Reshaping a minibinder against a bacterial DUF1579 protein

The starting design is a 78-residue minibinder with three helices. It lays its second helix across the strands and loops of its target, a bacterial DUF1579 domain-containing protein, while the other two helices add contacts at the edges.

Target sequence: MTKSKFETSLESGVHHQLQALTGTWKGITKTWFEPNILADESEMSGTIRAILGGSFLLHEYEGSIDGKPFKGVAIYGFDIPNSKAEAFWIDSFHMGTGMMLSNGTPTDNGFNVLGQYSVPEYPAPWNWRTVAELADENTLIITAYNISPEGQEDKATETVYKRIS

Starting design: GAEEELRRFYEYLLERARELREKGASLEEILARVRYIAPNLAFYVWFVYDGDDEVRKLFFEYVDKAAEEVVREYEEAR

In silico complex, binder last:
Amino acid sequence: MTKSKFETSLESGVHHQLQALTGTWKGITKTWFEPNILADESEMSGTIRAILGGSFLLHEYEGSIDGKPFKGVAIYGFDIPNSKAEAFWIDSFHMGTGMMLSNGTPTDNGFNVLGQYSVPEYPAPWNWRTVAELADENTLIITAYNISPEGQEDKATETVYKRIS
Amino acid sequence: GAEEELRRFYEYLLERARELREKGASLEEILARVRYIAPNLAFYVWFVYDGDDEVRKLFFEYVDKAAEEVVREYEEAR
Repeated sequence: MTKSKFETSLESGVHHQLQALTGTWKGITKTWFEPNILADESEMSGTIRAILGGSFLLHEYEGSIDGKPFKGVAIYGFDIPNSKAEAFWIDSFHMGTGMMLSNGTPTDNGFNVLGQYSVPEYPAPWNWRTVAELADENTLIITAYNISPEGQEDKATETVYKRIS
Repeated sequence: GAEEELRRFYEYLLERARELREKGASLEEILARVRYIAPNLAFYVWFVYDGDDEVRKLFFEYVDKAAEEVVREYEEAR
């Protein structure tokens, strides 16, 4: 009997590797509006759990910017037929009422995905890169990069999560 | 209120532009940096003012004014 590609992935592949990100997390998010000038440094709390039988991870979190609270939801996955890491993202501060779909590559300890967003006042779209790195069993670093239409790419946020459970 | 904060962001954009000019950046580079900073501030302003689209629109009017003033100051500093 041949196991499905999904069953194999859950046992020893990319979906298995993604399971290491699950947990209850608390940490600090740094936010930059331009390179090298820190705009905010605030607490962030989140949970990451497997959903739909391990097909996806659900990341729910809350933080603040300048003392005003915001919340976000991300869904992470790996699309087996297309061999792509994928992420869906909504966030009441960073995305407003928009939704972002990103894709890219799984890595040994996380993923690197690239998405696109529009700023209606500007003619060309912007890009947004999200990199997740499980630095050790209890430390998850999620870094986002803002990418202008001209190709200027600079760190926009960095969350250093510590595992609570 | 909002208009006072938007004026502070206007002044902030000009200050960053002046610093770049003093470091020898071209006008094109300075305007590119202003355009990089402005969307980040717009998302922040929109969020802080509870999704008020008129505040967002007014913010971008200030960004346009800032870009015009950047050009004017650059030409005068030559």

Every structure and outcome here is a computer prediction, untested by experiment. Each round is compared with the working design, the best so far, and its substitutions are kept only if it ranks higher.

What happens with p.Arg35Leu, p.Tyr36Leu and p.Asn40Leu? Binder Arg35 lies against target Tyr122, Tyr36 against target Trp126, Asn146, Ser148 and Gln152, and Asn40 against target Phe33. All three also make hydrogen bonds. The ranking hardly moves. Leu35 only grazes the target, Leu36 meets its Pro35 and Trp126, and Leu40 its Phe33, Trp128 and Asn146. New nonpolar packing may offset the lost hydrogen bonds.

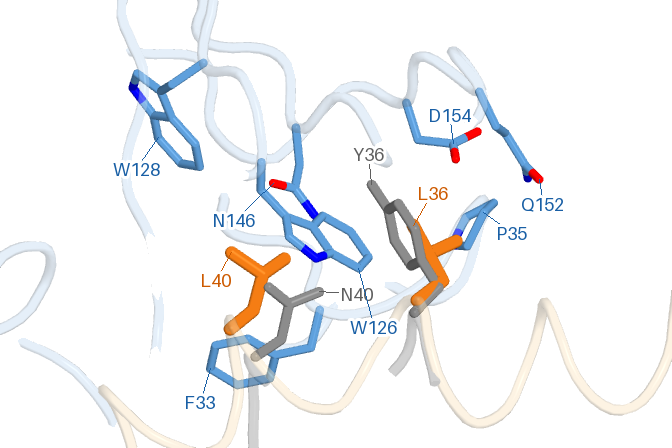
Substitutions p.Tyr36Leu and p.Asn40Leu near target Phe33, Trp126 and Asn146, with old side chains gray, new ones orange and target residues blue. These views use one predicted model apiece and draw its polar contacts as dashes; only those that persist from model to model count as bonds in the text.

How do p.Phe43Tyr and p.Phe47Trp fare? Binder Phe43 rests on target Tyr117, and Phe47 nestles among target Ile65, Lys68, Phe70, Ser92 and Phe93. The pair ranks lower. Tyr43 touches target His94 and hydrogen-bonds to the backbone of Met95 and Gly96, but Trp47 loses Phe70 and Ser92. The larger ring may fit this mostly nonpolar pocket poorly, though either substitution could be responsible.

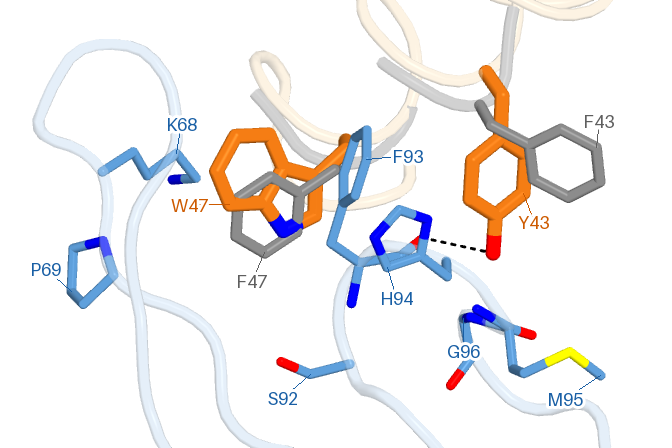
Substitutions p.Phe47Trp and p.Phe43Tyr beside target Lys68, Phe93 and His94.

What about p.Arg35Val with p.Phe47Met? These replace the arginine on target Tyr122 and the ring in the Phe70 pocket. The combination is expected to hurt badly. Val35 still touches Tyr122, without the backbone hydrogen bond, while Met47 retains only target Lys68 and Phe93. A flexible chain probably fills the pocket less well than a flat ring.

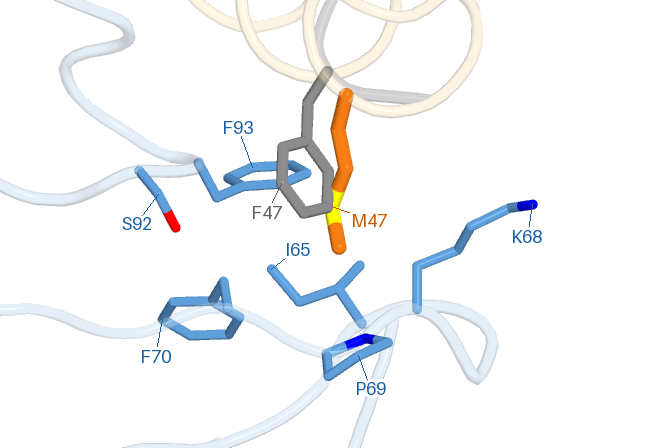
Substitution p.Phe47Met among target Ile65, Lys68, Phe70 and Phe93.

What do p.Arg35Ser, p.Lys65Met and p.Val71Thr do? Binder Arg35 contacts target Tyr122, whereas Lys65 and Val71, on the third helix, have no steady partner on the target. This design ranks higher and becomes the working design, with all three carried forward. Ser35 just brushes target Tyr122 and Trp126, and the other two remain out of contact. Nearby, binder Arg33 gains a salt bridge to target Glu34, and Tyr36 gains packing on Glu34 and Pro35. A smaller residue 35 may let the helix settle differently, but no substitution is tested alone.

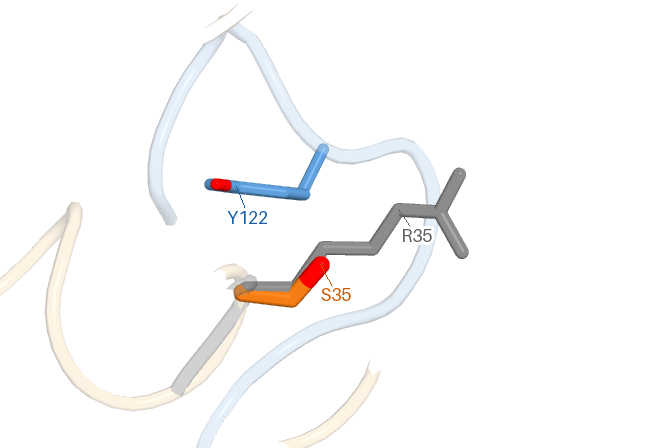
Substitution p.Arg35Ser next to target Tyr122.

How does the design respond to p.Tyr12Phe, p.Ala38Leu and p.Phe60Gln? Binder Tyr12 hydrogen-bonds to target Glu34, Ala38 skims target Tyr122, and Phe60 leans on target Glu121 and Tyr122. It ranks far lower. The binder cannot be placed reliably, so there are no new contacts to read. Losing a hydroxyl, crowding position 38 or removing a ring could each contribute.

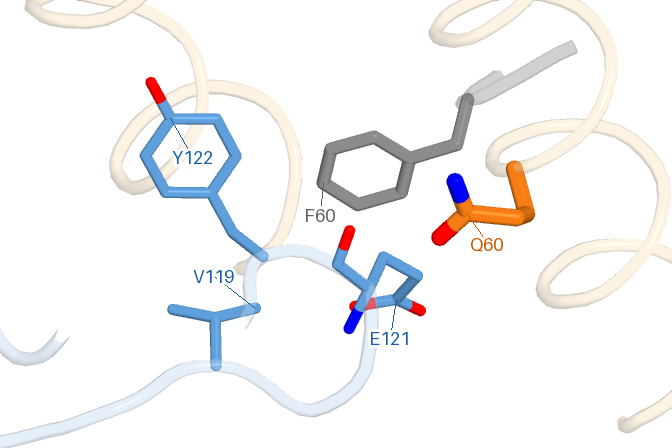
Substitution p.Phe60Gln near target Val119, Glu121 and Tyr122.

Where do p.Arg16Leu, p.Ile37Thr and p.Leu41Phe lead? Binder Arg16 forms a salt bridge with target Glu34 and touches target Ile37. The binder's own Ile37 rests on Glu34, and Leu41 on target Phe33. The ranking falls steeply. Thr37 touches Phe33 and Glu34, and Phe41 stays on Phe33, but Leu16 scarcely reaches Glu34. Losing the charge pair is a plausible cause, although the change at 37 may also matter.

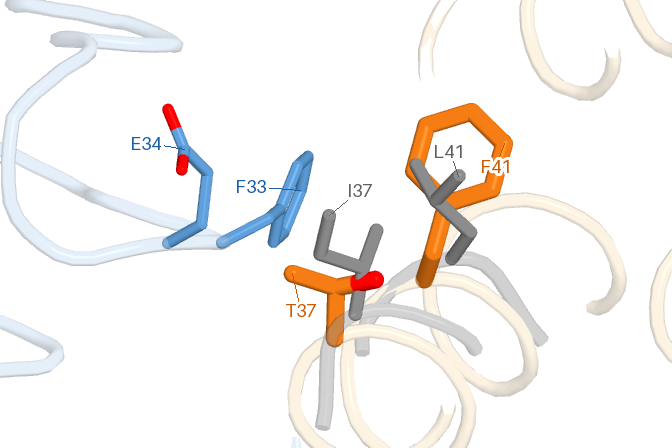
Substitutions p.Ile37Thr and p.Leu41Phe beside target Phe33 and Glu34.

What comes of p.Ala32Gln and p.Phe43Ala? Binder Ala32 has no lasting target contact, while Phe43 now lies against target His94, Met95 and Tyr117. Together they are expected to help, and both join the working design. Gln32 reaches target Glu150, and Ala43 only grazes target Phe93. The longer polar side chain may add a useful edge contact, or removing the ring may ease the helix's fit.

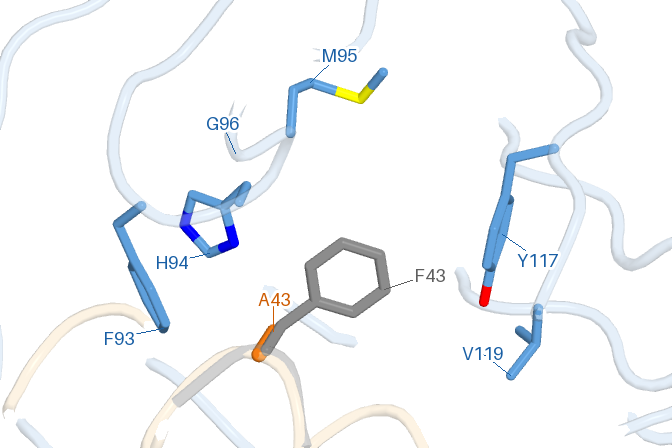
Substitution p.Phe43Ala facing target Phe93, His94, Met95 and Tyr117.

Do p.Tyr12Arg and p.Pro39Val shift the ranking? Binder Tyr12 hydrogen-bonds to target Glu34, and Pro39 sits against target Val119, Tyr122 and Trp126. The result is about level. Arg12 makes a salt bridge to Glu34, while binder Arg33 loses its own. Val39 keeps proline's partners and adds target Tyr117, suggesting that either compact nonpolar residue suits this aromatic patch.

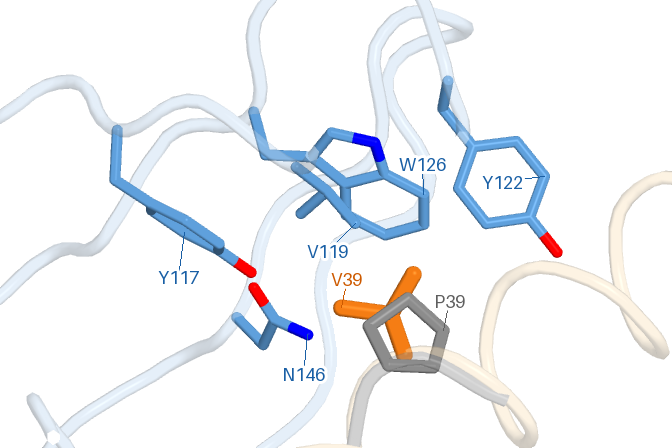
Substitution p.Pro39Val among target Tyr117, Val119, Tyr122 and Trp126.

And if p.Tyr12Arg comes with p.Trp46Asp? Besides the tyrosine bonded to target Glu34, this replaces a broad ring covering target Gly96 and Thr97. The pairing is expected to hurt. Neither new residue holds a steady target contact, and binder Arg33 again loses its salt bridge. Since Arg12 is tolerated in the previous round, the likelier cause is that a short, charged aspartate cannot cover the loop as tryptophan does.

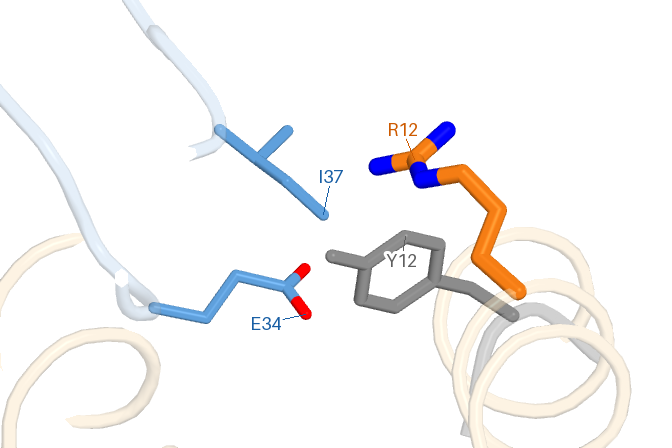
Substitution p.Tyr12Arg near target Glu34 and Ile37.

What is the effect of p.Glu5Leu, p.Leu41Phe and p.Tyr49Phe? Of these binder residues, only Leu41 steadily touches the target, at Phe33. No real change is predicted. Phe41 keeps that contact, and Leu5 and Phe49 make none. Position 41 seems to accept either hydrophobic side chain, which points toward positions 16 or 37 for the earlier steep fall.

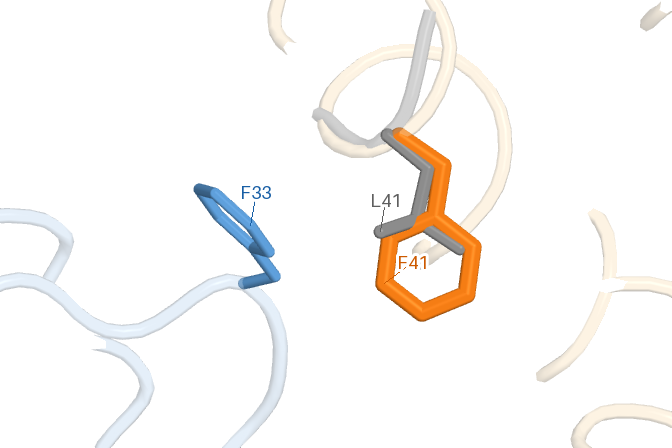
Substitution p.Leu41Phe against target Phe33.

How does p.Pro39Val do alongside p.Leu58Arg? Binder Pro39 occupies the patch at target Val119, Tyr122 and Trp126, and Leu58 has no steady target contact. The design ranks about the same. Val39 again adds target Tyr117, Arg58 finds no partner, and binder Tyr36 slips off target Ser148 and Gln152. The contacts seem to be traded without net gain.

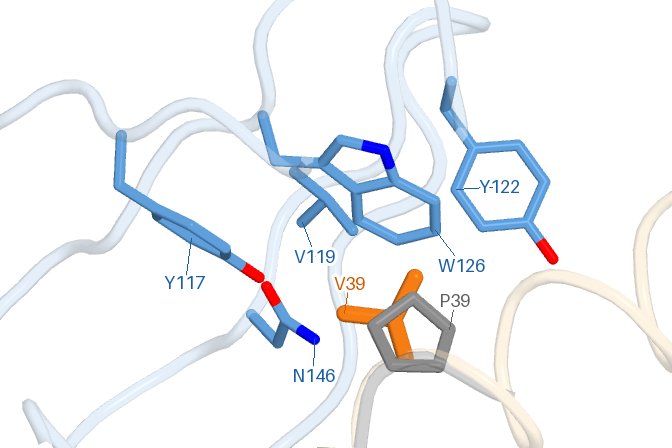
Substitution p.Pro39Val beside target Tyr117, Tyr122 and Trp126.

What follows from p.Tyr12Gly, p.Tyr44Arg and p.Phe60Leu? Binder Tyr12 bonds to target Glu34, and Phe60 rests on target Glu121 and Tyr122. Tyr44 lies against target Phe33, Ile65 and Asp66, hydrogen-bonding to the aspartate. This set ranks much lower. Gly12 loses contact, Leu60 loses Tyr122, and Arg44 keeps Phe33 and forms a salt bridge with Asp66 but gives up Ile65. The new charge pair apparently cannot repay the lost aromatic contacts, and glycine may also loosen the first helix.

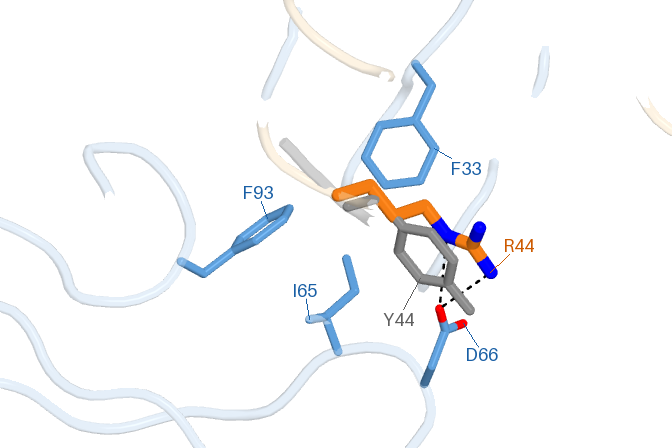
Substitution p.Tyr44Arg near target Phe33, Ile65 and Asp66.

How about p.Tyr12Arg with p.Arg33Lys? Both original residues engage target Glu34, by a hydrogen bond and a salt bridge respectively. The ranking holds roughly steady. Arg12 has no stable target contact, and Lys33 merely brushes target Gln152. Binder Tyr36 gains packing and a backbone hydrogen bond at target Asp154, which may compensate.

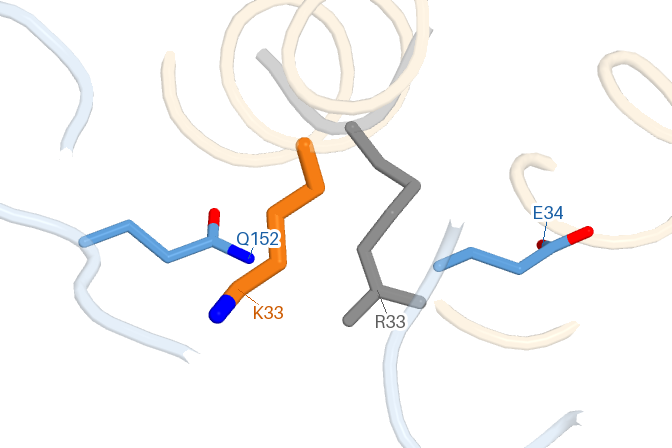
Substitution p.Arg33Lys with target Glu34 and Gln152.

Does adding p.Leu14Val to p.Tyr12Arg and p.Arg33Lys matter? Binder Leu14 has no steady target contact, unlike the two partners of target Glu34. Again the design ranks about level with the working design. Arg12 and Val14 stay off the target, and Lys33 rests on target Gln152. The original contacts at 12 and 33 therefore look dispensable.

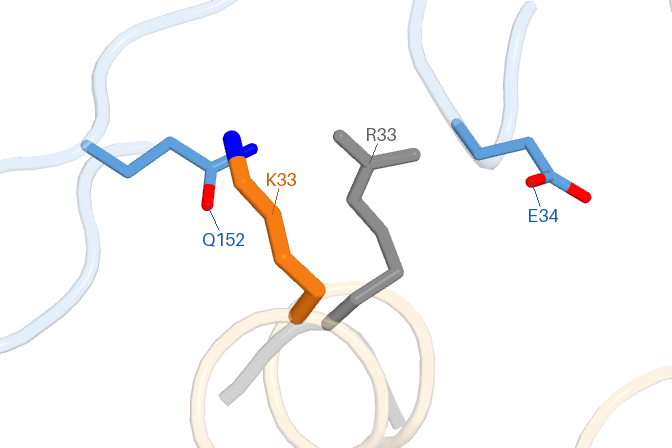
Substitution p.Arg33Lys, here alongside target Gln152 and Glu34.

What do p.Val48Ile and p.Phe60Glu bring? Binder Val48 grazes target Lys68, and Phe60 lies on target Glu121 and Tyr122. They are expected to hurt. Ile48 gains packing and a backbone hydrogen bond with Lys68, but Glu60 loses Tyr122 and puts a negative charge beside Glu121. Repulsion and the missing ring probably outweigh the gain.

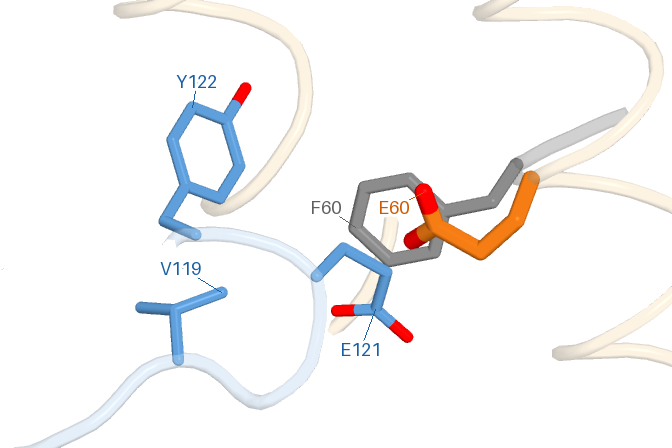
Substitution p.Phe60Glu near target Val119, Glu121 and Tyr122.

The best design overall carries p.Ala32Gln, p.Arg35Ser, p.Phe43Ala, p.Lys65Met and p.Val71Thr. It ranks far higher than the start, and its interface is predicted with confidence.

Final design: GAEEELRRFYEYLLERARELREKGASLEEILQRVSYIAPNLAAYVWFVYDGDDEVRKLFFEYVDMAAEEVTREYEEAR

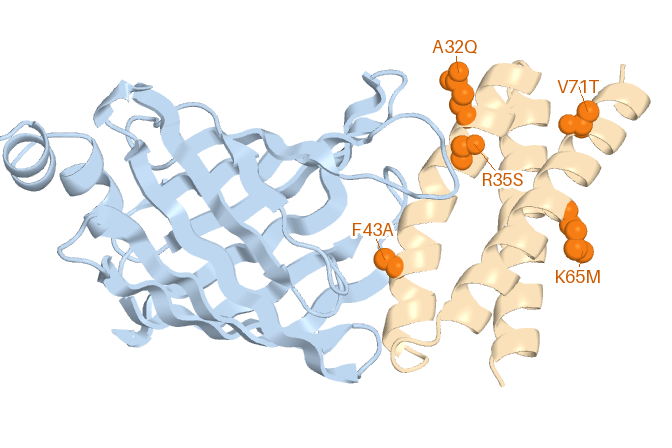
The final complex, with the target pale blue, the binder pale orange and side chains that differ from the start as orange spheres.

The predictions favor a second helix that covers this target with well-fitted aromatic side chains: Phe47 in the pocket at target Phe70 and Phe93, Tyr44 across target Phe33, Ile65 and Asp66, and Trp46 over target Gly96 and Thr97. Binder Tyr36 and Asn40 add packing and hydrogen bonds, though leucines are tolerated there in combination. Position 39 suits proline or valine, and 41 leucine or phenylalanine. The best design has small residues at 35 and 43 and glutamine at 32, although their separate contributions are unresolved.

At the edges, the predictions favor keeping binder Phe60 on target Tyr122, and Arg16 and Ile37 by target Glu34. Binder Asp50 and Arg56 complement target Lys68 and Glu121 throughout the starting and final designs, but are never varied. The changes to avoid, all judged from combined substitutions, are replacing Phe47 or Phe60, swapping Tyr44 or Trp46 for charged residues, and placing an acid beside target Glu121.